Side-chain variants of a minibinder against a bacterial DM2 domain-containing protein

A phenylalanine on a helix of the target, a bacterial DM2 domain-containing protein, is the most distinctive residue of this site. The first two helices of a 67-residue minibinder and the loop between them gather around its ring. All structures and outcomes described here are computed, and none has been measured experimentally.

Target sequence: MANSALNQKLTPSRKLADVLGSSDPVSRAEAVKGLWDYVKKQDLQNPENRREILADDKLRPLFGKDKISMFEVGGIINSNLEGSKKSSGKKAA

Starting binder sequence: SRRRRLRRRLRRRARRVRAQGLRLSPVQAAMSVIFLFLYEEWERPEPLGVSAEEVYEEAQEVVEELQ

Folding the sequences together gives this model.
């Protein structure tokens, strides 16, 4: 489980890059923190359920719906980091 | 120690993520654990004051242990 997976720089999708404010490669940890920073900054916590994140105009394309559970964050971010499958030189060859 | 307390709190979150029945890879589960931890612990009166990278490294290990 590799520290390399933790530190590997991955290319965010356009949807994720818009949220992070940059299309530069980022690690998985950086992407999670960036999303959290965005959610805090925009105050997107659902007041009726504190474990739900409400989608604003930038998050809606990323989430694919109007809100998500915080438990879903890992799947959503990983689906929007191209490098999560980009070890193609190792697998595809 | 701070690392031991971090791991204990992360293990609790990891069990909650696993209990959701989502089919997440260990990496995906670790990211959800990190996000949940950042949200819930950052609002605590006495947060641990750890960086997201530190949390992610420990969460990865904790999730691997529970898988």
């Amino acid at each position: 489980m590799a520290n390399s997976a933790l530190n590997q720089k991955l290319t965010p999708s356009r949807k994720l890059a818009d949220v992070l404010g940059s299309s530069d490669p980022v690690s998985r940890a950086e992407a999670v923190k960036g999303l959290w920073d965005y959610v805090k900054k925009q105050d997107l916590q659902n007041p009726e359920n504190r474990r739900e994140i409400l989608a604003d105009d930038k998050l809606r394309p990323l989430f694919g719906k109007d809100k998500i559970s915080m438990f879903e964050v890992g799947g959503i971010i990983n689906s929007n980091l191209e490098g999560s499958k980009k070890s193609s030189g190792k697998k595809a060859a | 120690s701070r690392r031991r307390r971090l791991r204990r709190r992360l293990r609790r979150r990891a069990r909650r993520v696993r209990a959701q029945g989502l089919r997440l890879s260990p990496v995906q589960a670790a990211m959800s654990v990190i996000f949940l931890f950042l949200y819930e612990e950052w609002e605590r009166p006495e947060p641990l004051g750890v960086s997201a990278e530190e949390v992610y490294e420990e969460a990865q290990e904790v999730v691997e242990e529970l898988q």

That phenylalanine is target F71. The binder's second helix also covers a nonpolar patch including target V32, W36 and M70, bordered by target R50 and R51. Each mutant carries swaps in the binder and is compared with its parent, the incumbent, which is the best design so far.

R16F with M31R greatly reduces predicted binding, leaving no reliable model of the complex. Binder R16 originally sits near target R51, while M31 lies against target R28, V32, G74, I77 and N78. Forcing a positive charge into this partly nonpolar site beside an arginine is a plausible cause, although neither swap is isolated.

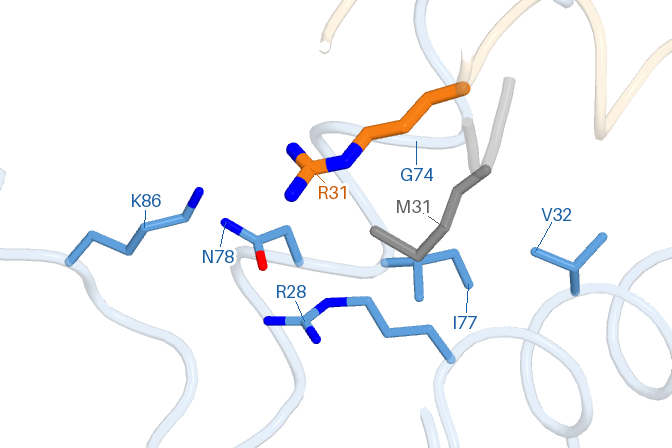
M31R near target R28, V32, I77 and N78, with the old side chain gray, the new one orange and target residues blue. These views use one predicted model apiece and draw its polar contacts as dashes; some don't hold up in repeat predictions, and the text doesn't count them.

For Q20L with L38V, predicted affinity is far lower, and the binder cannot be placed with confidence. In the incumbent, Q20 touches target F71 and L38 rests on target W36. Valine is shorter and less suited to a helix than leucine, which may contribute.

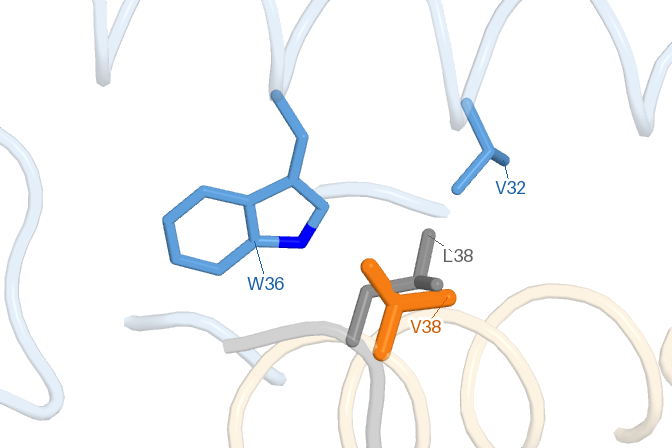
L38V beside target V32 and W36.

Q20I with Y39W leaves predicted binding essentially unchanged. Binder I20 still meets target F71. Tryptophan at 39 keeps the tyrosine's hydrogen bond to target Q45, loses the one to the backbone of target R50, and reaches target V39 and K40, possibly an even exchange.

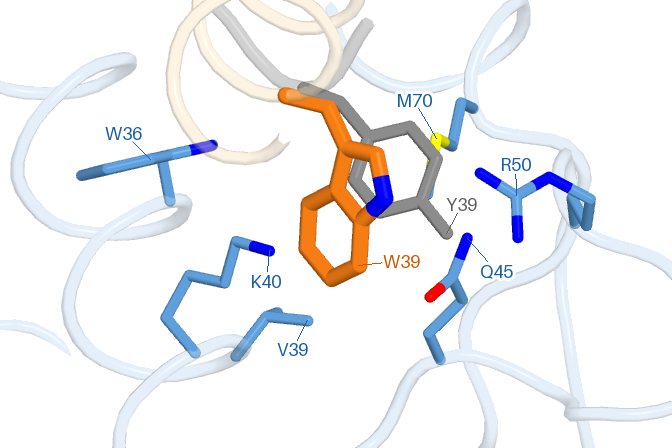
Y39W among target W36, K40, Q45, R50 and M70.

Combining Q20S with L38V lowers predicted affinity. The smaller side chains still touch target F71 and W36, respectively, but binder I34 loses target V32, while binder Y56 gains a hydrogen bond to the backbone of target A29. Both V38 mutants fare poorly, casting suspicion on valine, though the milder loss here shows that position 20 also matters.

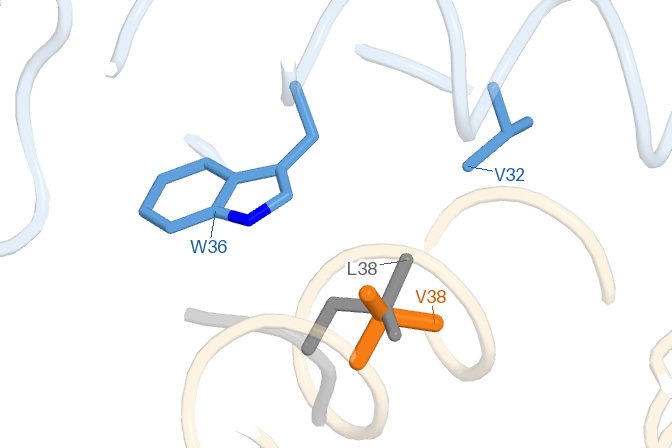
L38V with target V32 and W36.

With L38M alone, predicted binding is about the same. Methionine keeps the contact with target W36 and extends to target K33, suggesting that a flexible nonpolar chain can stand in for leucine.

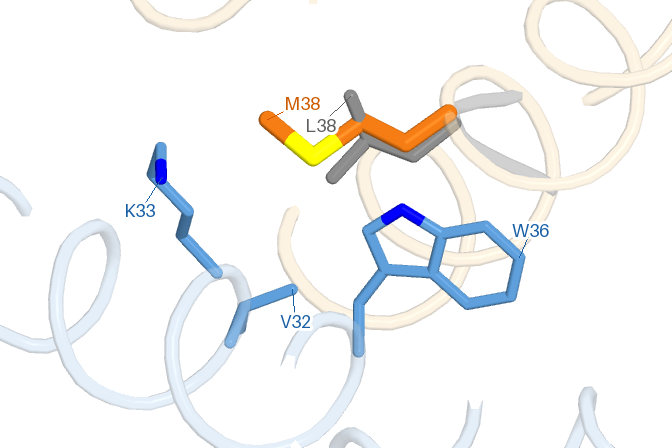
L38M beside target V32, K33 and W36.

V27E with Y56M makes no appreciable difference to predicted affinity. Binder E27 stays against target R28 and adds target L6, but forms no salt bridge. Methionine at 56 covers target L6 and A29 as tyrosine does, so the ring appears dispensable.

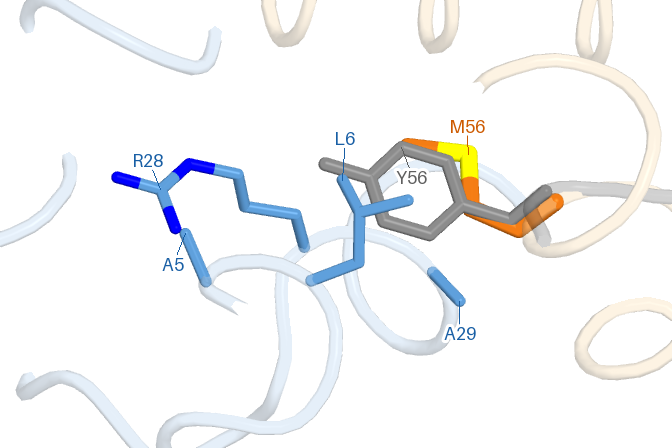
Y56M near target L6, R28 and A29.

W42Y leaves predicted binding effectively unchanged. The tryptophan only grazes target W36 and K40, whereas tyrosine settles against both. Binder Y39 meanwhile loses its hydrogen bond to the target R50 backbone. The starting design remains the incumbent.

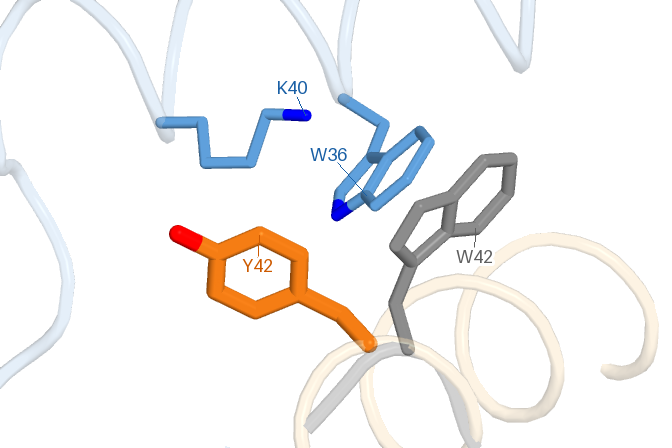
W42Y beside target W36 and K40.

Y39A with W42A improves predicted binding, and this mutant becomes the incumbent. Binder A39 retains contact with target W36 and M70 but gives up the hydrogen bonds to target Q45 and R50, and A42 only brushes target W36. Removing bulk may let the helix seat more comfortably, although the contacts show no clear cause and neither swap can be credited alone.

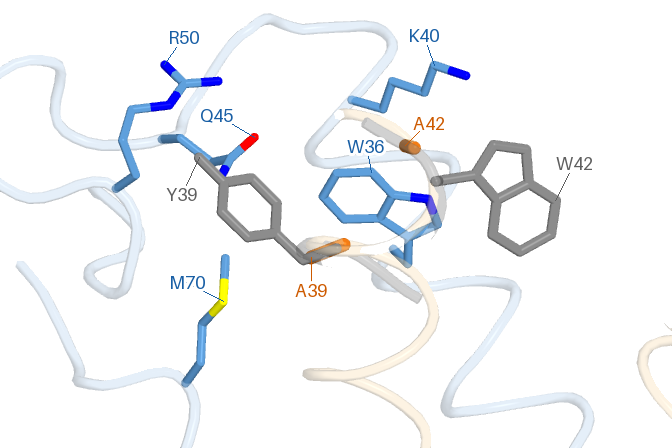
Y39A and W42A facing target W36, K40, Q45, R50 and M70.

Predicted affinity is higher with R16A, which is carried forward. The arginine presses against target R51 and F71, whereas alanine touches only F71. Relief of repulsion between positive charges is the likely benefit, though binder R13 now lies near target R51.

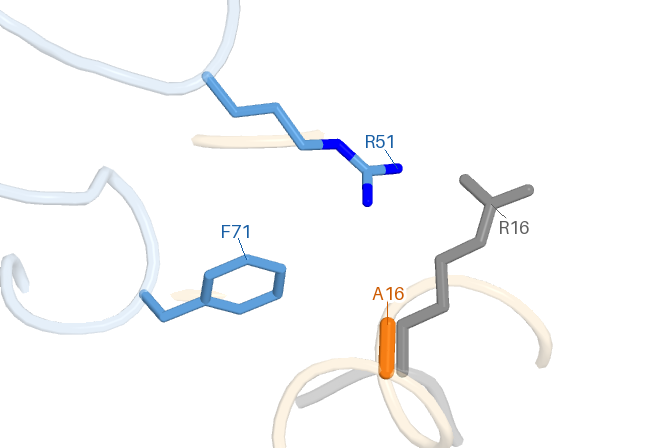
R16A beside target R51 and F71.

F35I with E57Y sharply reduces predicted binding. Binder F35 nestles among target V32, L35, W36, I53, M70 and V73, and isoleucine keeps these neighbors except I53. Position 57 goes from no stable contact to a glancing one with target N3, so an underfilled pocket at 35 is the likelier explanation.

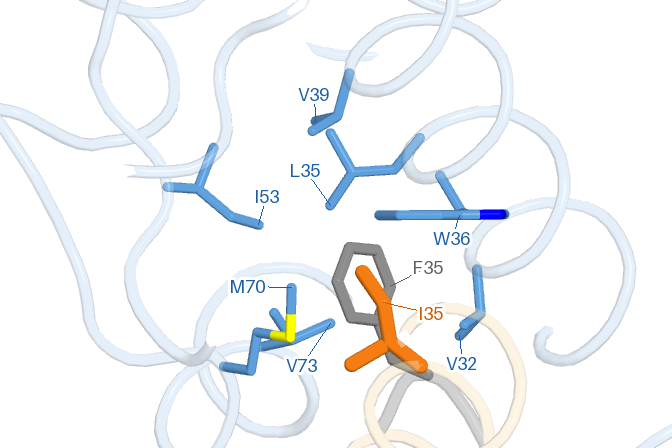
F35I among target V32, L35, W36, I53, M70 and V73.

M31Y with L38M gives roughly unchanged predicted binding. Tyrosine keeps the neighbors of binder M31 and adds target N78, while M38 preserves contact with target K33 and W36. Contacts elsewhere are both gained and lost. Position 31 apparently has room for a large uncharged side chain.

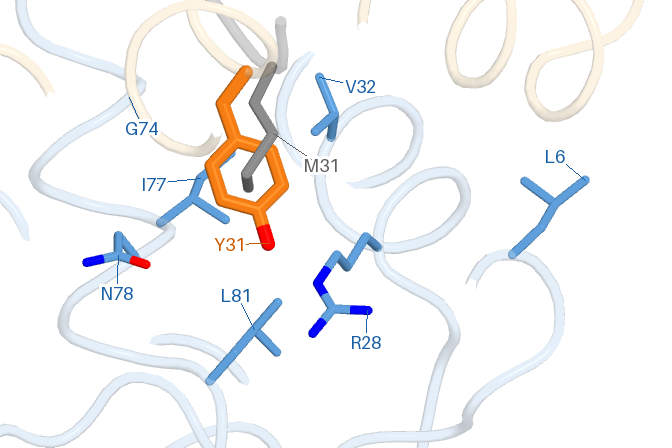
M31Y among target R28, V32, G74, I77 and N78.

E40S with Q60R lowers predicted affinity. Serine abolishes the salt bridge from binder E40 to target R51, whereas arginine at 60 touches target L6 as glutamine does. Binder L36 also loses target R51. The missing charge pair is probably the main cost, but it is not tested separately.

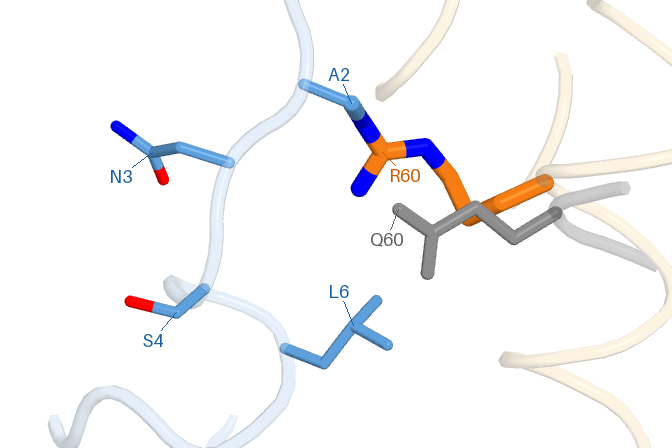
Q60R near target N3, S4 and L6.

Predicted binding is reduced by L24K with A39G. Lysine adds a hydrogen bond to the backbone of target F71, which the leucine scarcely reaches, but binder L22 loses its contact with that residue. Glycine at 39 gives up target M70 and most contact with target W36, and may also loosen the helix.

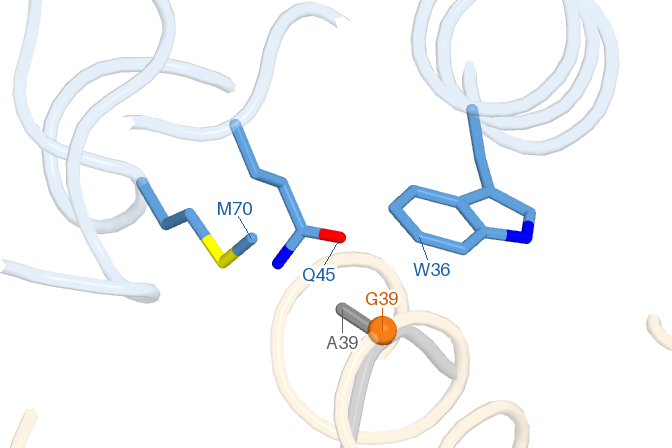
A39G facing target W36, Q45 and M70.

L36A with Y56I gives much lower predicted affinity. Binder L36 spans target R51, M70 and F71, but alanine reaches only M70, and binder A39 loses that methionine. Isoleucine at 56 keeps target A29 and adds target L6, which points toward the shortened side chain at 36 as the larger problem.

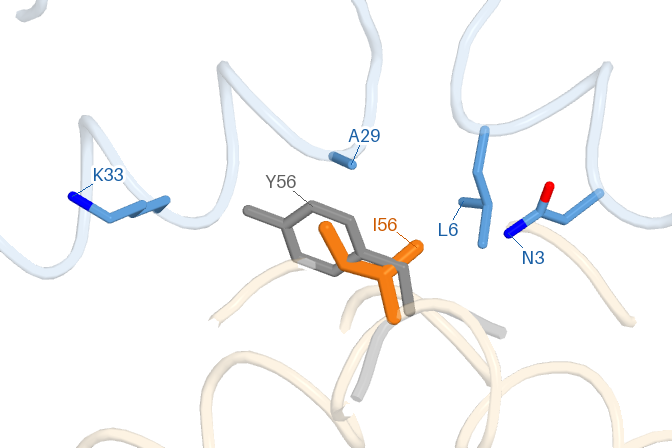
Y56I near target L6, A29 and K33.

A16V with V17Y strongly reduces predicted binding. Both positions touch target F71 before and after, so the contacts do not explain the loss. Crowding around the ring is one possibility.

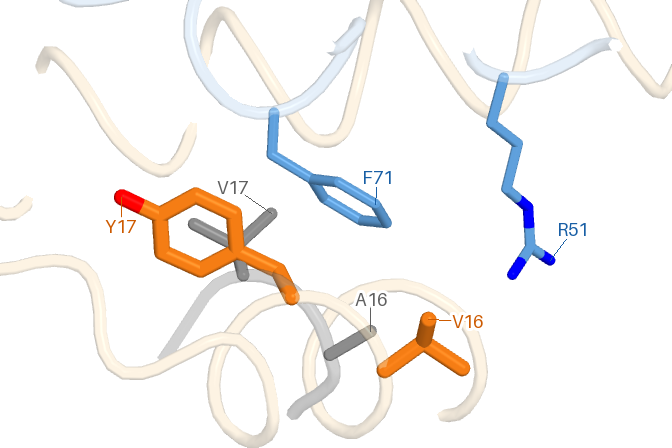
A16V and V17Y beside target R51 and F71.

For A16F with Y56F, predicted affinity is far lower. Binder F16 keeps target F71 and returns bulk to the side of target R51, while F56 keeps target A29 and adds target L6. Every mutant that enlarges A16 fares badly, suggesting limited room, although each carries a second swap.

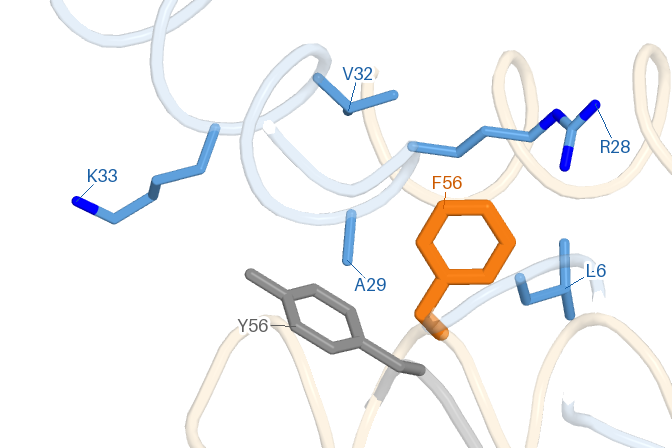
Y56F near target L6, R28, A29 and K33.

S32F with A39E greatly reduces predicted binding and yields no dependable bound arrangement. In the incumbent, S32 hydrogen-bonds to the backbone of target F71 and G74, a close approach that phenylalanine is unlikely to fit. Glutamate at 39 would also put a charge against target W36 and M70. Either swap could be responsible.

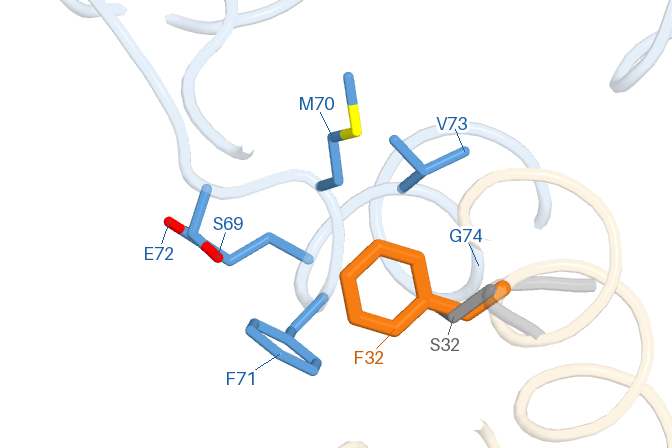
S32F laid onto the incumbent's pose, near target M70, F71 and G74.

R13L with I34T improves predicted binding, and both swaps are kept. Leucine removes a positive charge near target R51 while hardly touching it, and threonine preserves the isoleucine's contact with target V32. In the third helix, binder A52 gains target K33 and Y56 gains target L6 and R28, though Q60 loses target L6. Reduced repulsion would agree with R16A, but the swaps are not separated.

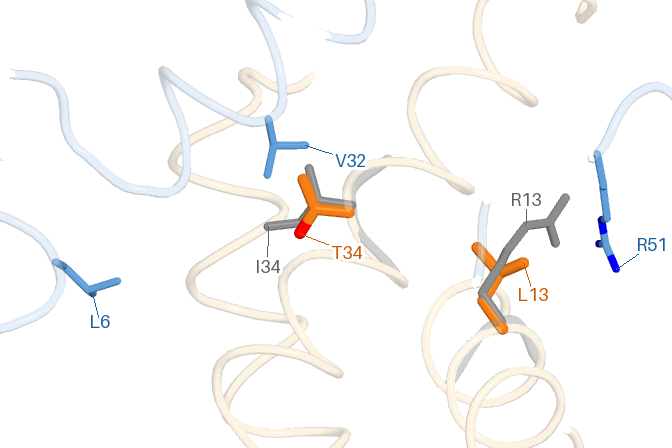
I34T and R13L with target L6, V32 and R51.

This mutant is the best design overall. It carries R13L, R16A, I34T, Y39A and W42A, and its predicted affinity is far higher than that of the start. Its confidently modelled interface includes a salt bridge from binder E43 to target R50.

Final binder sequence: SRRRRLRRRLRRLARAVRAQGLRLSPVQAAMSVTFLFLAEEAERPEPLGVSAEEVYEEAQEVVEELQ

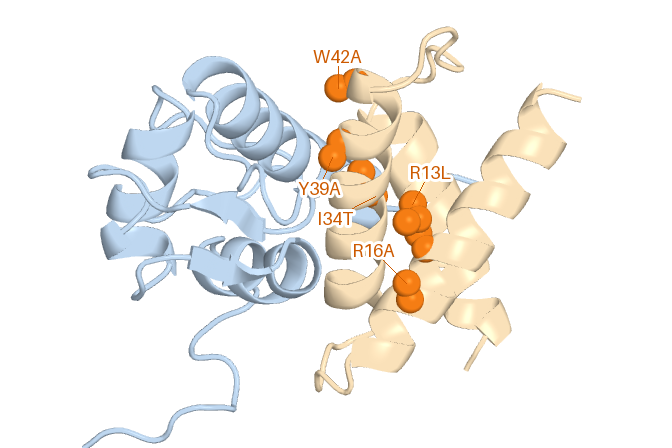
The final complex, with the target pale blue, the binder pale orange and side chains that differ from the start as orange spheres.

The predictions favor an interface carried by the binder's second helix, though much of the evidence comes from paired swaps. That helix offers an aromatic F35 to the nonpolar pocket, a leucine at 36 to target M70 and F71, and a small hydrogen-bonding S32 to the target backbone. Methionine or tyrosine suits position 31, and leucine or methionine suits 38. Alanine is favored at 16, beside target F71, and jointly at 39 and 42, beside target W36. Near target R50 and R51, the preferred binder has acidic residues at 40 and 43 and uncharged ones at 13 and 16. The predictions argue against positive charge at 31 or near target R51, bulk at 16, 17 or 32, smaller side chains at 35, 36 or 38, and glycine or glutamate at 39.